# Reviewing a nanobody against a Mangrovimonas T9SS sorting domain

The surface covered by this nanobody (VHH) combined an exposed strand, rich in aromatic and aliphatic side chains, with part of another strand and nearby loops bearing charged, polar and hydrophobic residues. It belonged to a T9SS type A sorting domain-containing protein from Mangrovimonas sp., of which the sequence shown may be one domain.

Target sequence: MKIKCYYQNQELTVSSQNTITAIHIYDLNGKVFYAIEPKKNNLTISLIDFNMASSVYIVKVQTQQGNFYKKFFVDKRFN

Starting nanobody: DVQLQASGGGSVQAGGSLRLSCVASQNLSRFAGMGWYRQVPGSQRERVALITLAEIIYAGSVEGRFTISRDNAKNSIYLQMNNLKPEDSAVYYCRAIDIDSYWGQGTQVTVSS

Folding the sequences together gives this model.
């Protein structure tokens, strides 16, 4: 399972060989900020409109072949 | 494939109230966020109120005066606007967010002194 996932310029980019069935973004306490069921292999999510404090967040990428998790840092000062 | 229909705009005197409504063509549960934005000529659309999974977000200038709500059975969101001020005059747009953004047509709100 090969998944590329990175956060840059208030956007989260996800690319997967397998169809992405769900994406969840949550903080370290488990509070969910974003959840969608895209059914795509490639997508870009803008987080600019969501009130996310400067902190570490986790993206969970669900596919038919398994789940992928990555930590990323949101820095509000780059608005 | 997602259509949003906004209504409820109009003209009122300062201190008055209006209630905006937005009906979606699909179940509201599919969206990561839903809310209201407004735009005055020459400016970008600005967030007024947004319902997310984490919280309800208000612009500081409207907090305490505006209340956003949703009715899942009617596929609708609402904006109750109380104690309106001339600076609240704008075209108001409803928005639904998943990967993409879907926008309703604007509804004009005009507040006279």
């Amino acid at each position: 399972m090969k998944i590329k996932c990175y956060y840059q310029n208030q956007e989260l980019t996800v690319s997967s060989q397998n169809t992405i069935t769900a994406i969840h973004i949550y903080d370290l306490n488990g509070k969910v900020f974003y959840a969608i069921e895209p059914k795509k292999n490639n997508l870009t999510i803008s987080l600019i409109d969501f009130n996310m404090a400067s902190s570490v967040y986790i993206v969970k990428v669900q596919t038919q072949q398994g789940n992928f998790y990555k930590k990323f840092f949101v820095d509000k000062r780059f608005n | 494939d997602v259509q949003l229909q906004a209504s409820g705009g109009g003209s009122v005197q300062a201190g008055g109230s209006l209630r905006l409504s937005c009906v979606a063509s699909q179940n509201l549960s599919r969206f990561a966020g839903m809310g209201w934005y407004r735009q005055v000529p020459g400016s970008q659309r600005e967030r007024v109120a947004l319902i997310t999974l984490a919280e309800i977000i208000y612009a500081g200038s409207v907090e305490g005066r505006f209340t956003i709500s949703r009715d899942n059975a009617k596929n609708s969101i609402y904006l109750q606007m109380n104690n309106l001020k001339p600076e609240d005059s704008a075209v108001y747009y409803c928005r639904a967010i998943d990967i993409d953004s879907y926008w309703g047509q604007g509804t004009q709100v005009t507040v006279s002194s």

All structures and binding outcomes here came from computation, not from experiment. Residues are numbered sequentially along each chain, not by an antibody scheme. Each candidate was made from, and compared with, the current lead, which at first was the starting nanobody.

## 1. Position 32 in CDR1

Isoleucine in place of the binder's Ala32 was predicted to diminish binding sharply. The alanine had rested against the target's Tyr34 and Phe50, whereas the candidate could not be placed reliably on the target. A branched side chain probably needed more room than those rings allowed.

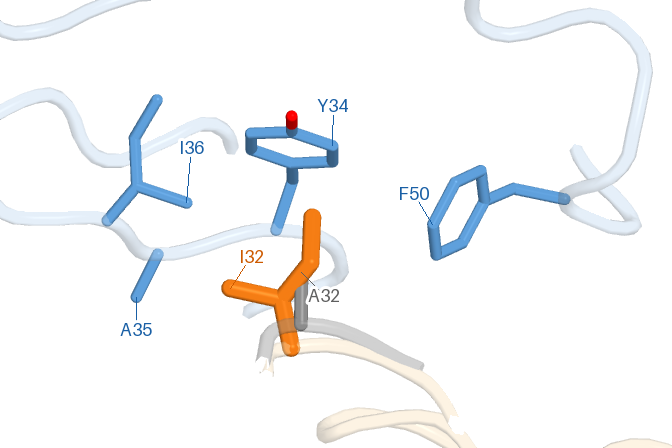
Isoleucine in place of Ala32, laid onto the earlier pose near target Tyr34 and Phe50, with the old side chain gray, the new one orange and target residues blue. Throughout, dashed lines are the polar contacts of just the one model drawn; the text follows the consensus of the predictions, so the two can differ.

## 2. Position 53 in CDR2

With tryptophan in place of the binder's Leu53, predicted affinity fell steeply. Leucine had lain along the target's Val32, Tyr34 and Ala35, and no dependable binding mode emerged for its replacement. The indole may have been too large to fit so close to the strand.

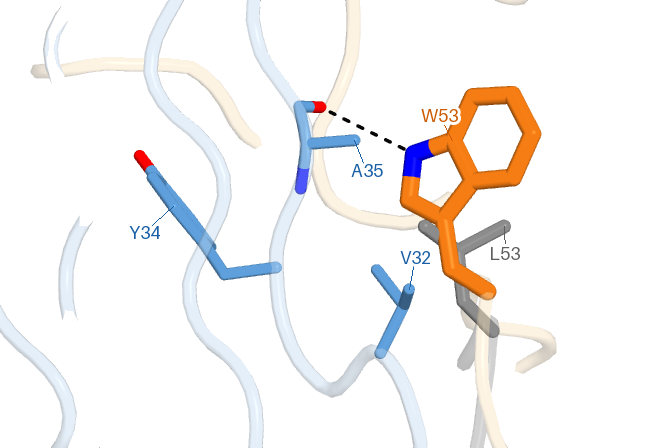
Tryptophan in place of Leu53, beside target Val32, Tyr34 and Ala35.

## 3. Positions 52 and 99

This candidate carried isoleucine in place of Thr52 in CDR2 and glutamine in place of Ile99 in CDR3, and it underperformed badly in silico. Thr52 had touched the target's Phe50, while Ile99 had covered its Ile36, Pro38, Lys40 and Leu43. The new complex was too uncertain to interpret. Crowding at 52 or a polar amide on a largely hydrophobic patch could each have been responsible.

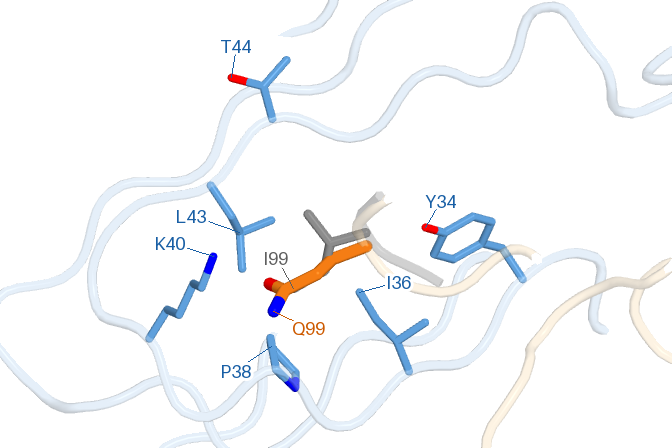
Glutamine in place of Ile99, laid onto the earlier pose near target Ile36, Pro38, Lys40 and Leu43.

## 4. Position 50 in CDR2

Asparagine in place of the binder's Leu50 was expected to give a much weaker binder. Leucine had packed against the target's Asp49, and the candidate found no trustworthy pose. An amide can hydrogen-bond to aspartate, but the leucine's shape and nonpolar bulk appeared to matter more here.

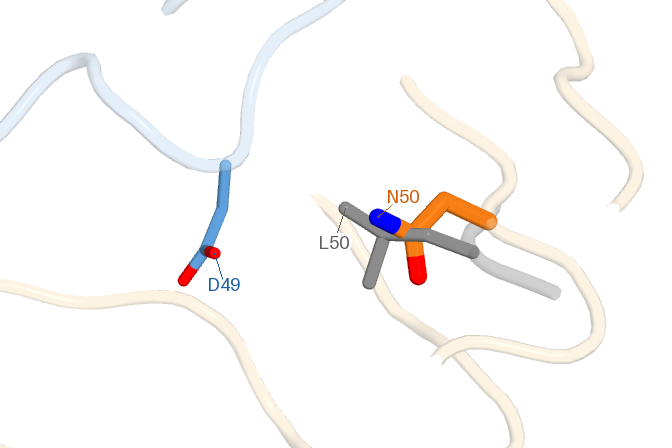
Asparagine in place of Leu50, beside target Asp49.

## 5. Position 57 in CDR2

Phenylalanine in place of the binder's Ile57 left predicted affinity about the same. Isoleucine had packed against the target's Phe50 and Asn51, whereas the ring only grazed Asn51. Losing that packing at little cost suggested a forgiving position. The current lead kept its isoleucine.

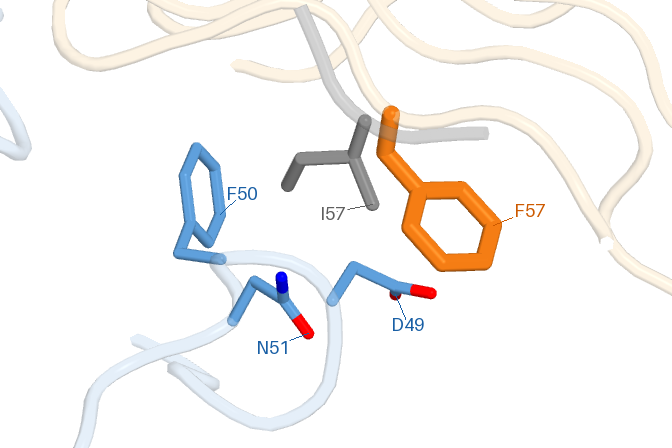
Phenylalanine in place of Ile57, near target Phe50 and Asn51.

## 6. Positions 53 and 95

Proline in place of Leu53, together with lysine in place of Arg95 in CDR3, was predicted to boost binding. Proline kept leucine's contacts with the target's Val32 and Tyr34 but exchanged Ala35 for Phe33. Lysine preserved the salt bridge that arginine had made to the target's Asp49.

Elsewhere, the binder's Ile97 gained packing against Asp49, while its Ala32 lost touch with the target's Phe50 and its Glu55 lost a hydrogen bond to the target's Asn51. Proline may have steadied CDR2, but this candidate could not separate the two edits. Both entered the current lead.

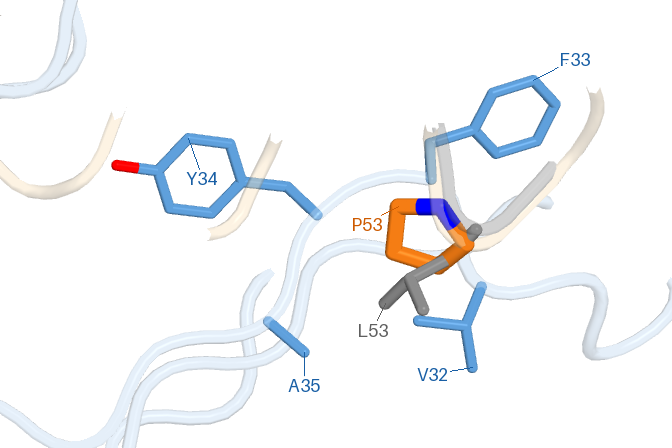
Proline in place of Leu53, beside target Val32, Phe33, Tyr34 and Ala35.

## 7. Positions 33 and 97

Predicted affinity fell a long way with asparagine in place of Gly33 in CDR1 and valine in place of Ile97 in CDR3. The glycine had only brushed the target's Phe50, and the isoleucine had packed against both Asp49 and Phe50. No credible pose remained. Adding a side chain at 33 could have caused crowding, and shortening 97 could have left a gap.

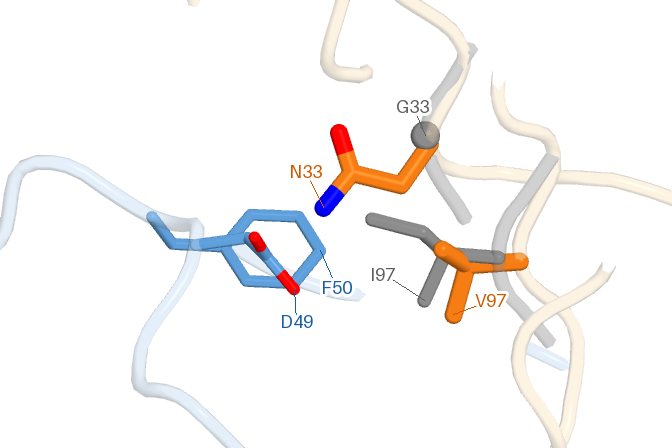
Asparagine in place of Gly33 and valine in place of Ile97, laid onto the earlier pose near target Asp49 and Phe50.

## 8. Positions 32 and 53

A candidate with tyrosine in place of Ala32 and phenylalanine in place of Pro53 underperformed the current lead by a wide margin in silico. Both original residues had touched the target's Tyr34, with proline also meeting Val32 and Phe33. The candidate's placement was unreliable. Each edit added bulk where a larger residue had already fared poorly, so either might have sufficed.

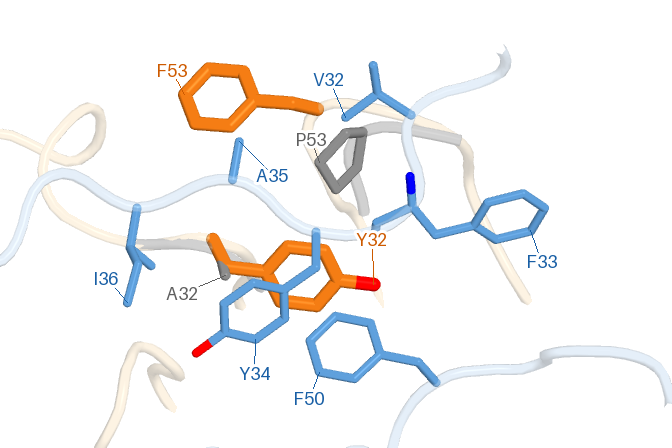
Tyrosine in place of Ala32 and phenylalanine in place of Pro53, laid onto the earlier pose near target Val32, Phe33, Tyr34 and Phe50.

## 9. Positions 50 and 53

Aspartate in place of Leu50, combined with tyrosine in place of Pro53, was expected to make a far weaker binder. Leucine had met the target's Asp49 and proline its Val32, Phe33 and Tyr34, but the edited complex could not be modelled with confidence. Repulsion between the aspartates and an oversized ring at 53 were both plausible causes.

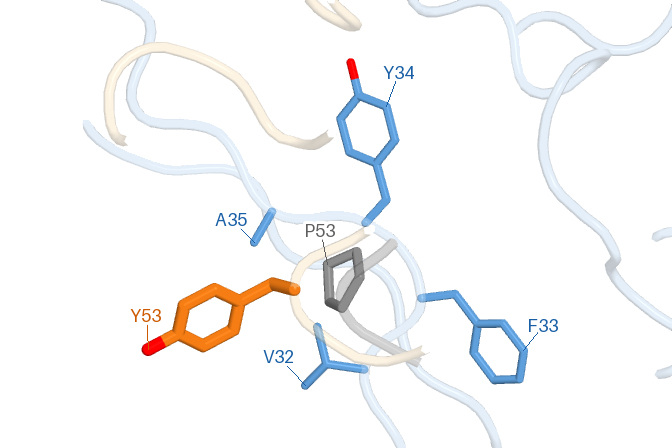
Tyrosine in place of Pro53, laid onto the earlier pose near target Val32, Phe33 and Tyr34.

## 10. Position 34 in CDR1

With isoleucine in place of the binder's Met34, predicted affinity rose. Neither side chain made a consistent contact with the target. However, the binder's Ala32 regained its packing against the target's Phe50, and its Glu55 recovered the hydrogen bond to the target's Asn51. This position usually faces the nanobody core, so isoleucine may have supported the loops from within. The candidate became the current lead.

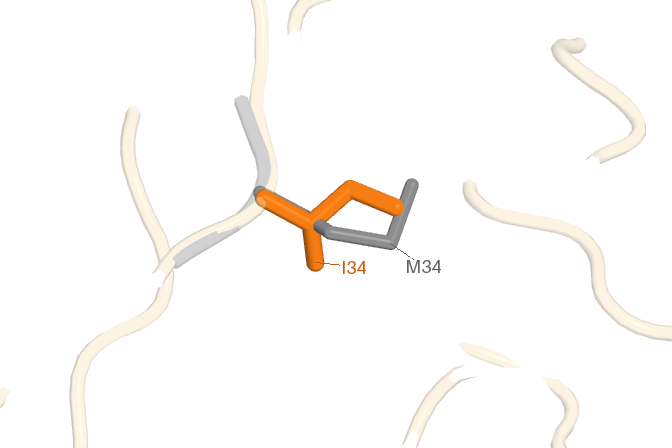
Isoleucine in place of Met34, with no target residue near enough to be drawn.

## 11. Positions 32 and 98

Lysine in place of Ala32, paired with methionine in place of Asp98 in CDR3, was predicted to diminish binding severely. Alanine had sat against the target's Tyr34 and Phe50, and Asp98 had made a backbone hydrogen bond to Tyr34. The candidate had no convincing pose. Methionine could in principle keep a backbone bond, which made the long, charged lysine the likelier culprit, though neither edit was tested alone.

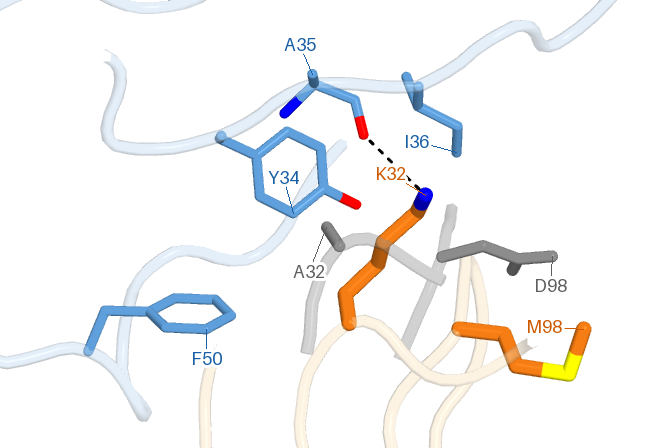
Lysine in place of Ala32 and methionine in place of Asp98, near target Tyr34 and Phe50.

## 12. Position 95 in CDR3

Asparagine in place of the binder's Lys95 brought a large fall in predicted affinity. The salt bridge to the target's Asp49 disappeared, and asparagine made no lasting contact of its own. The binder's Ala54 also lost a contact that it had by then formed with the target's Lys31. Since both arginine and lysine had bridged to Asp49, the position seemed to need length and positive charge.

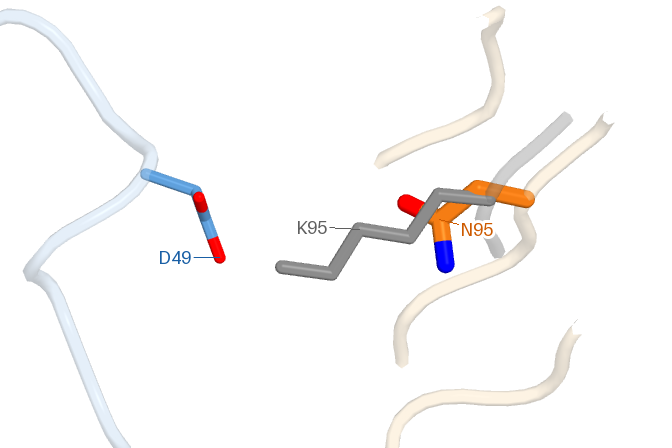
Asparagine in place of Lys95, near target Asp49.

## 13. Position 53 in CDR2

Restoring leucine in place of the binder's Pro53 produced a candidate that underperformed in silico. Leucine again touched the target's Val32, Tyr34 and Ala35, giving up proline's contact with Phe33. Because Lys95 stayed, this isolated a predicted benefit of proline, perhaps from its compact shape or its restraint of the loop. It did not show whether lysine had improved on arginine.

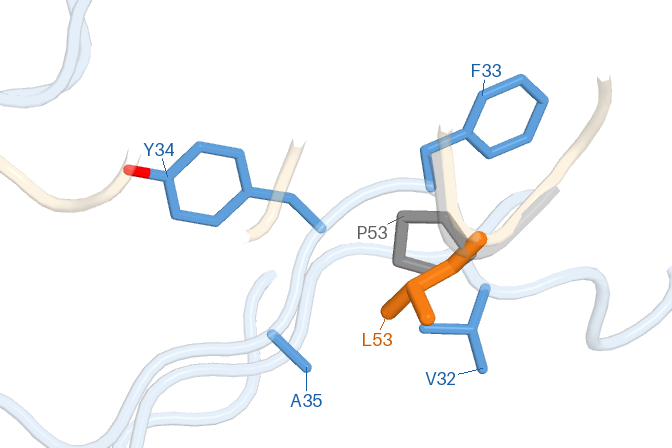
Leucine in place of Pro53, beside target Val32, Phe33, Tyr34 and Ala35.

## 14. Position 53 in CDR2

Glutamate in place of the binder's Pro53 was expected to yield a weaker binder. It kept contact with the target's Val32 and Phe33 but traded Tyr34 for Ala35, and the binder's Ala54 slipped off the target's Lys31. Reaching Phe33 was evidently not enough. A flexible, charged side chain probably suited this hydrophobic stretch less well than proline, which alone had met both aromatic residues.

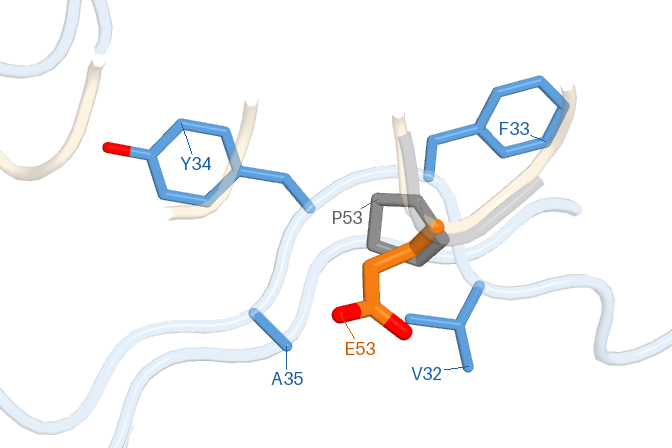
Glutamate in place of Pro53, beside target Val32, Phe33, Tyr34 and Ala35.

## 15. Position 98 in CDR3

Predicted affinity plunged with proline in place of the binder's Asp98. The aspartate's backbone had hydrogen-bonded to the target's Tyr34, and the candidate did not settle into a reliable pose. Proline lacks a backbone NH and restricts the chain, so it may have removed that bond or bent CDR3 out of position.

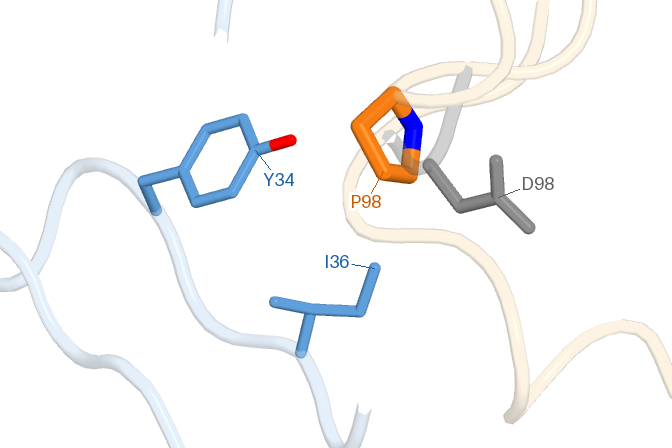
Proline in place of Asp98, near target Tyr34 and Ile36.

## 16. Positions 33 and 101

The candidate with tyrosine in place of Gly33 and valine in place of Ser101 in CDR3 underperformed heavily in silico. Glycine had made only glancing contact with the target's Phe50, as had serine with its Asp49, and the new binding mode was indeterminate. As in candidate 7, a side chain at 33 may have lacked room, but a second edit again clouded the cause.

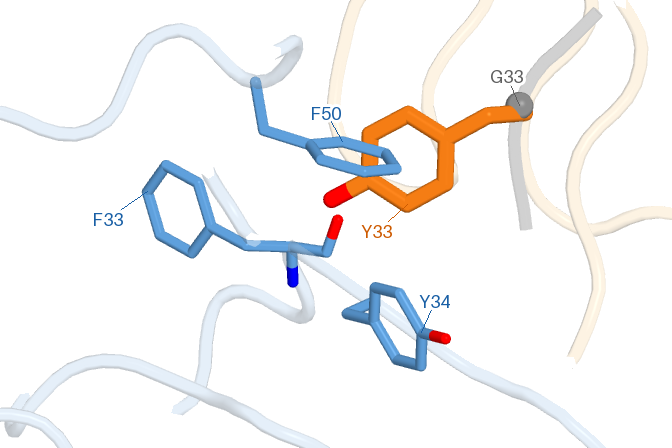
Tyrosine in place of Gly33, laid onto the earlier pose near target Phe33, Tyr34 and Phe50.

## 17. Position 55 in CDR2

Glycine in place of the binder's Glu55 made essentially no difference to predicted binding. The hydrogen bond to the target's Asn51 vanished with nothing to replace it, and the binder's Ala54 lost contact with the target's Lys31. Both interactions therefore looked dispensable, perhaps because water could substitute for them. Glu55 stayed in the current lead.

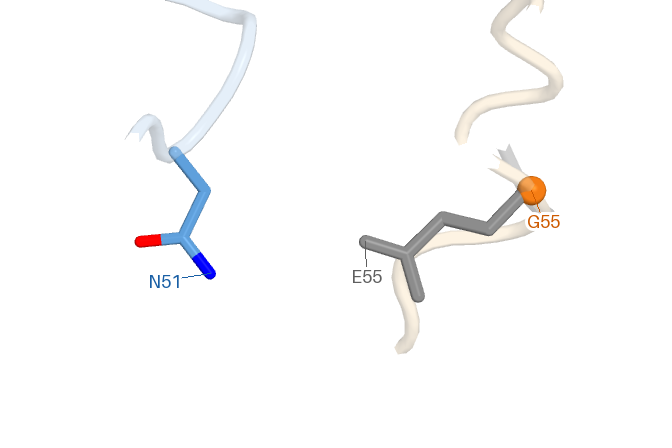
Glycine in place of Glu55, near target Asn51.

## 18. Position 99 in CDR3

Tryptophan in place of the binder's Ile99 was predicted to boost binding. It retained packing against the target's Ile36, Pro38 and Lys40 but no longer touched Leu43. With no new partner, the contacts alone did not explain the gain. The broad indole may have covered the proline ring and the lysine's hydrocarbon stem more fully. The edit was carried into the current lead.

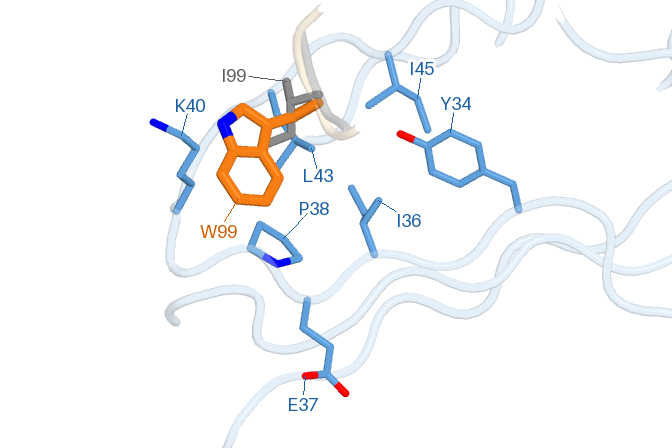
Tryptophan in place of Ile99, near target Ile36, Pro38, Lys40 and Leu43.

## 19. Position 97 in CDR3

With phenylalanine in place of the binder's Ile97, the candidate was expected to be a much weaker binder. The ring packed against the target's Asp49 and Phe50 just as isoleucine had, but the binder's Ala32 lost Phe50 and its Glu55 lost the bond to the target's Asn51. Those same losses had accompanied a gain in candidate 6, so they hardly explained the drop. The larger ring may have wedged the surfaces out of alignment.

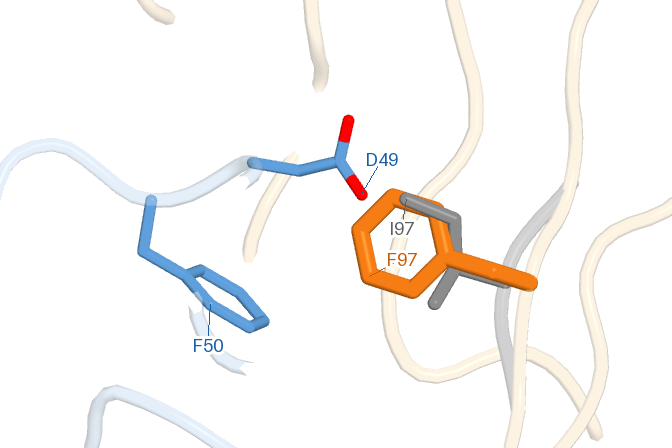
Phenylalanine in place of Ile97, beside target Asp49 and Phe50.

## The resulting design

Candidate 18 was the best overall, with a confidently modelled interface and far stronger predicted binding than the starting nanobody. It carried isoleucine in place of Met34, proline in place of Leu53, lysine in place of Arg95 and tryptophan in place of Ile99.

Final sequence: DVQLQASGGGSVQAGGSLRLSCVASQNLSRFAGIGWYRQVPGSQRERVALITPAEIIYAGSVEGRFTISRDNAKNSIYLQMNNLKPEDSAVYYCKAIDWDSYWGQGTQVTVSS

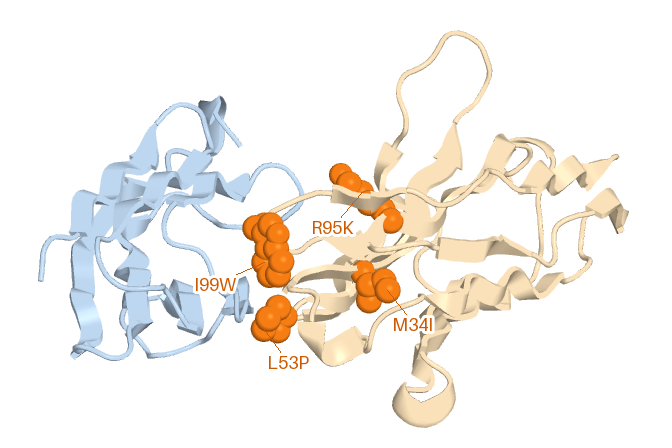
The whole final complex, with the target pale blue, the binder pale orange and the side chains that differ from the start as orange spheres.

## What this target wants from a binder

The predictions favored a long, positively charged side chain at binder position 95 to pair with the target's Asp49. The binder's framework added hydrogen bonds to that aspartate, from Tyr37 and, to its backbone, from Arg47, though neither residue was varied. Nonpolar Leu50 of the binder packed alongside.

Around the target's Tyr34 and Phe50, the predictions favored a snug fit from small or medium binder residues: alanine at 32, isoleucine at 97, and probably glycine at 33 and threonine at 52, which were only changed alongside other edits. Along the target's Val32 to Tyr34, proline did best at binder position 53, with backbone hydrogen bonds from the binder's Ala54 to Val32 and from its Asp98 to Tyr34.

Added bulk was rewarded at binder position 99, where tryptophan covered the target's Ile36, Pro38 and Lys40. Isoleucine at binder position 34 appeared to help indirectly, while positions 55 and 57 tolerated the edits tried.

The predictions argued against enlarging binder position 32, placing large aromatics at 53 or 97, making 50 polar, removing the charge at 95, or putting proline at 98.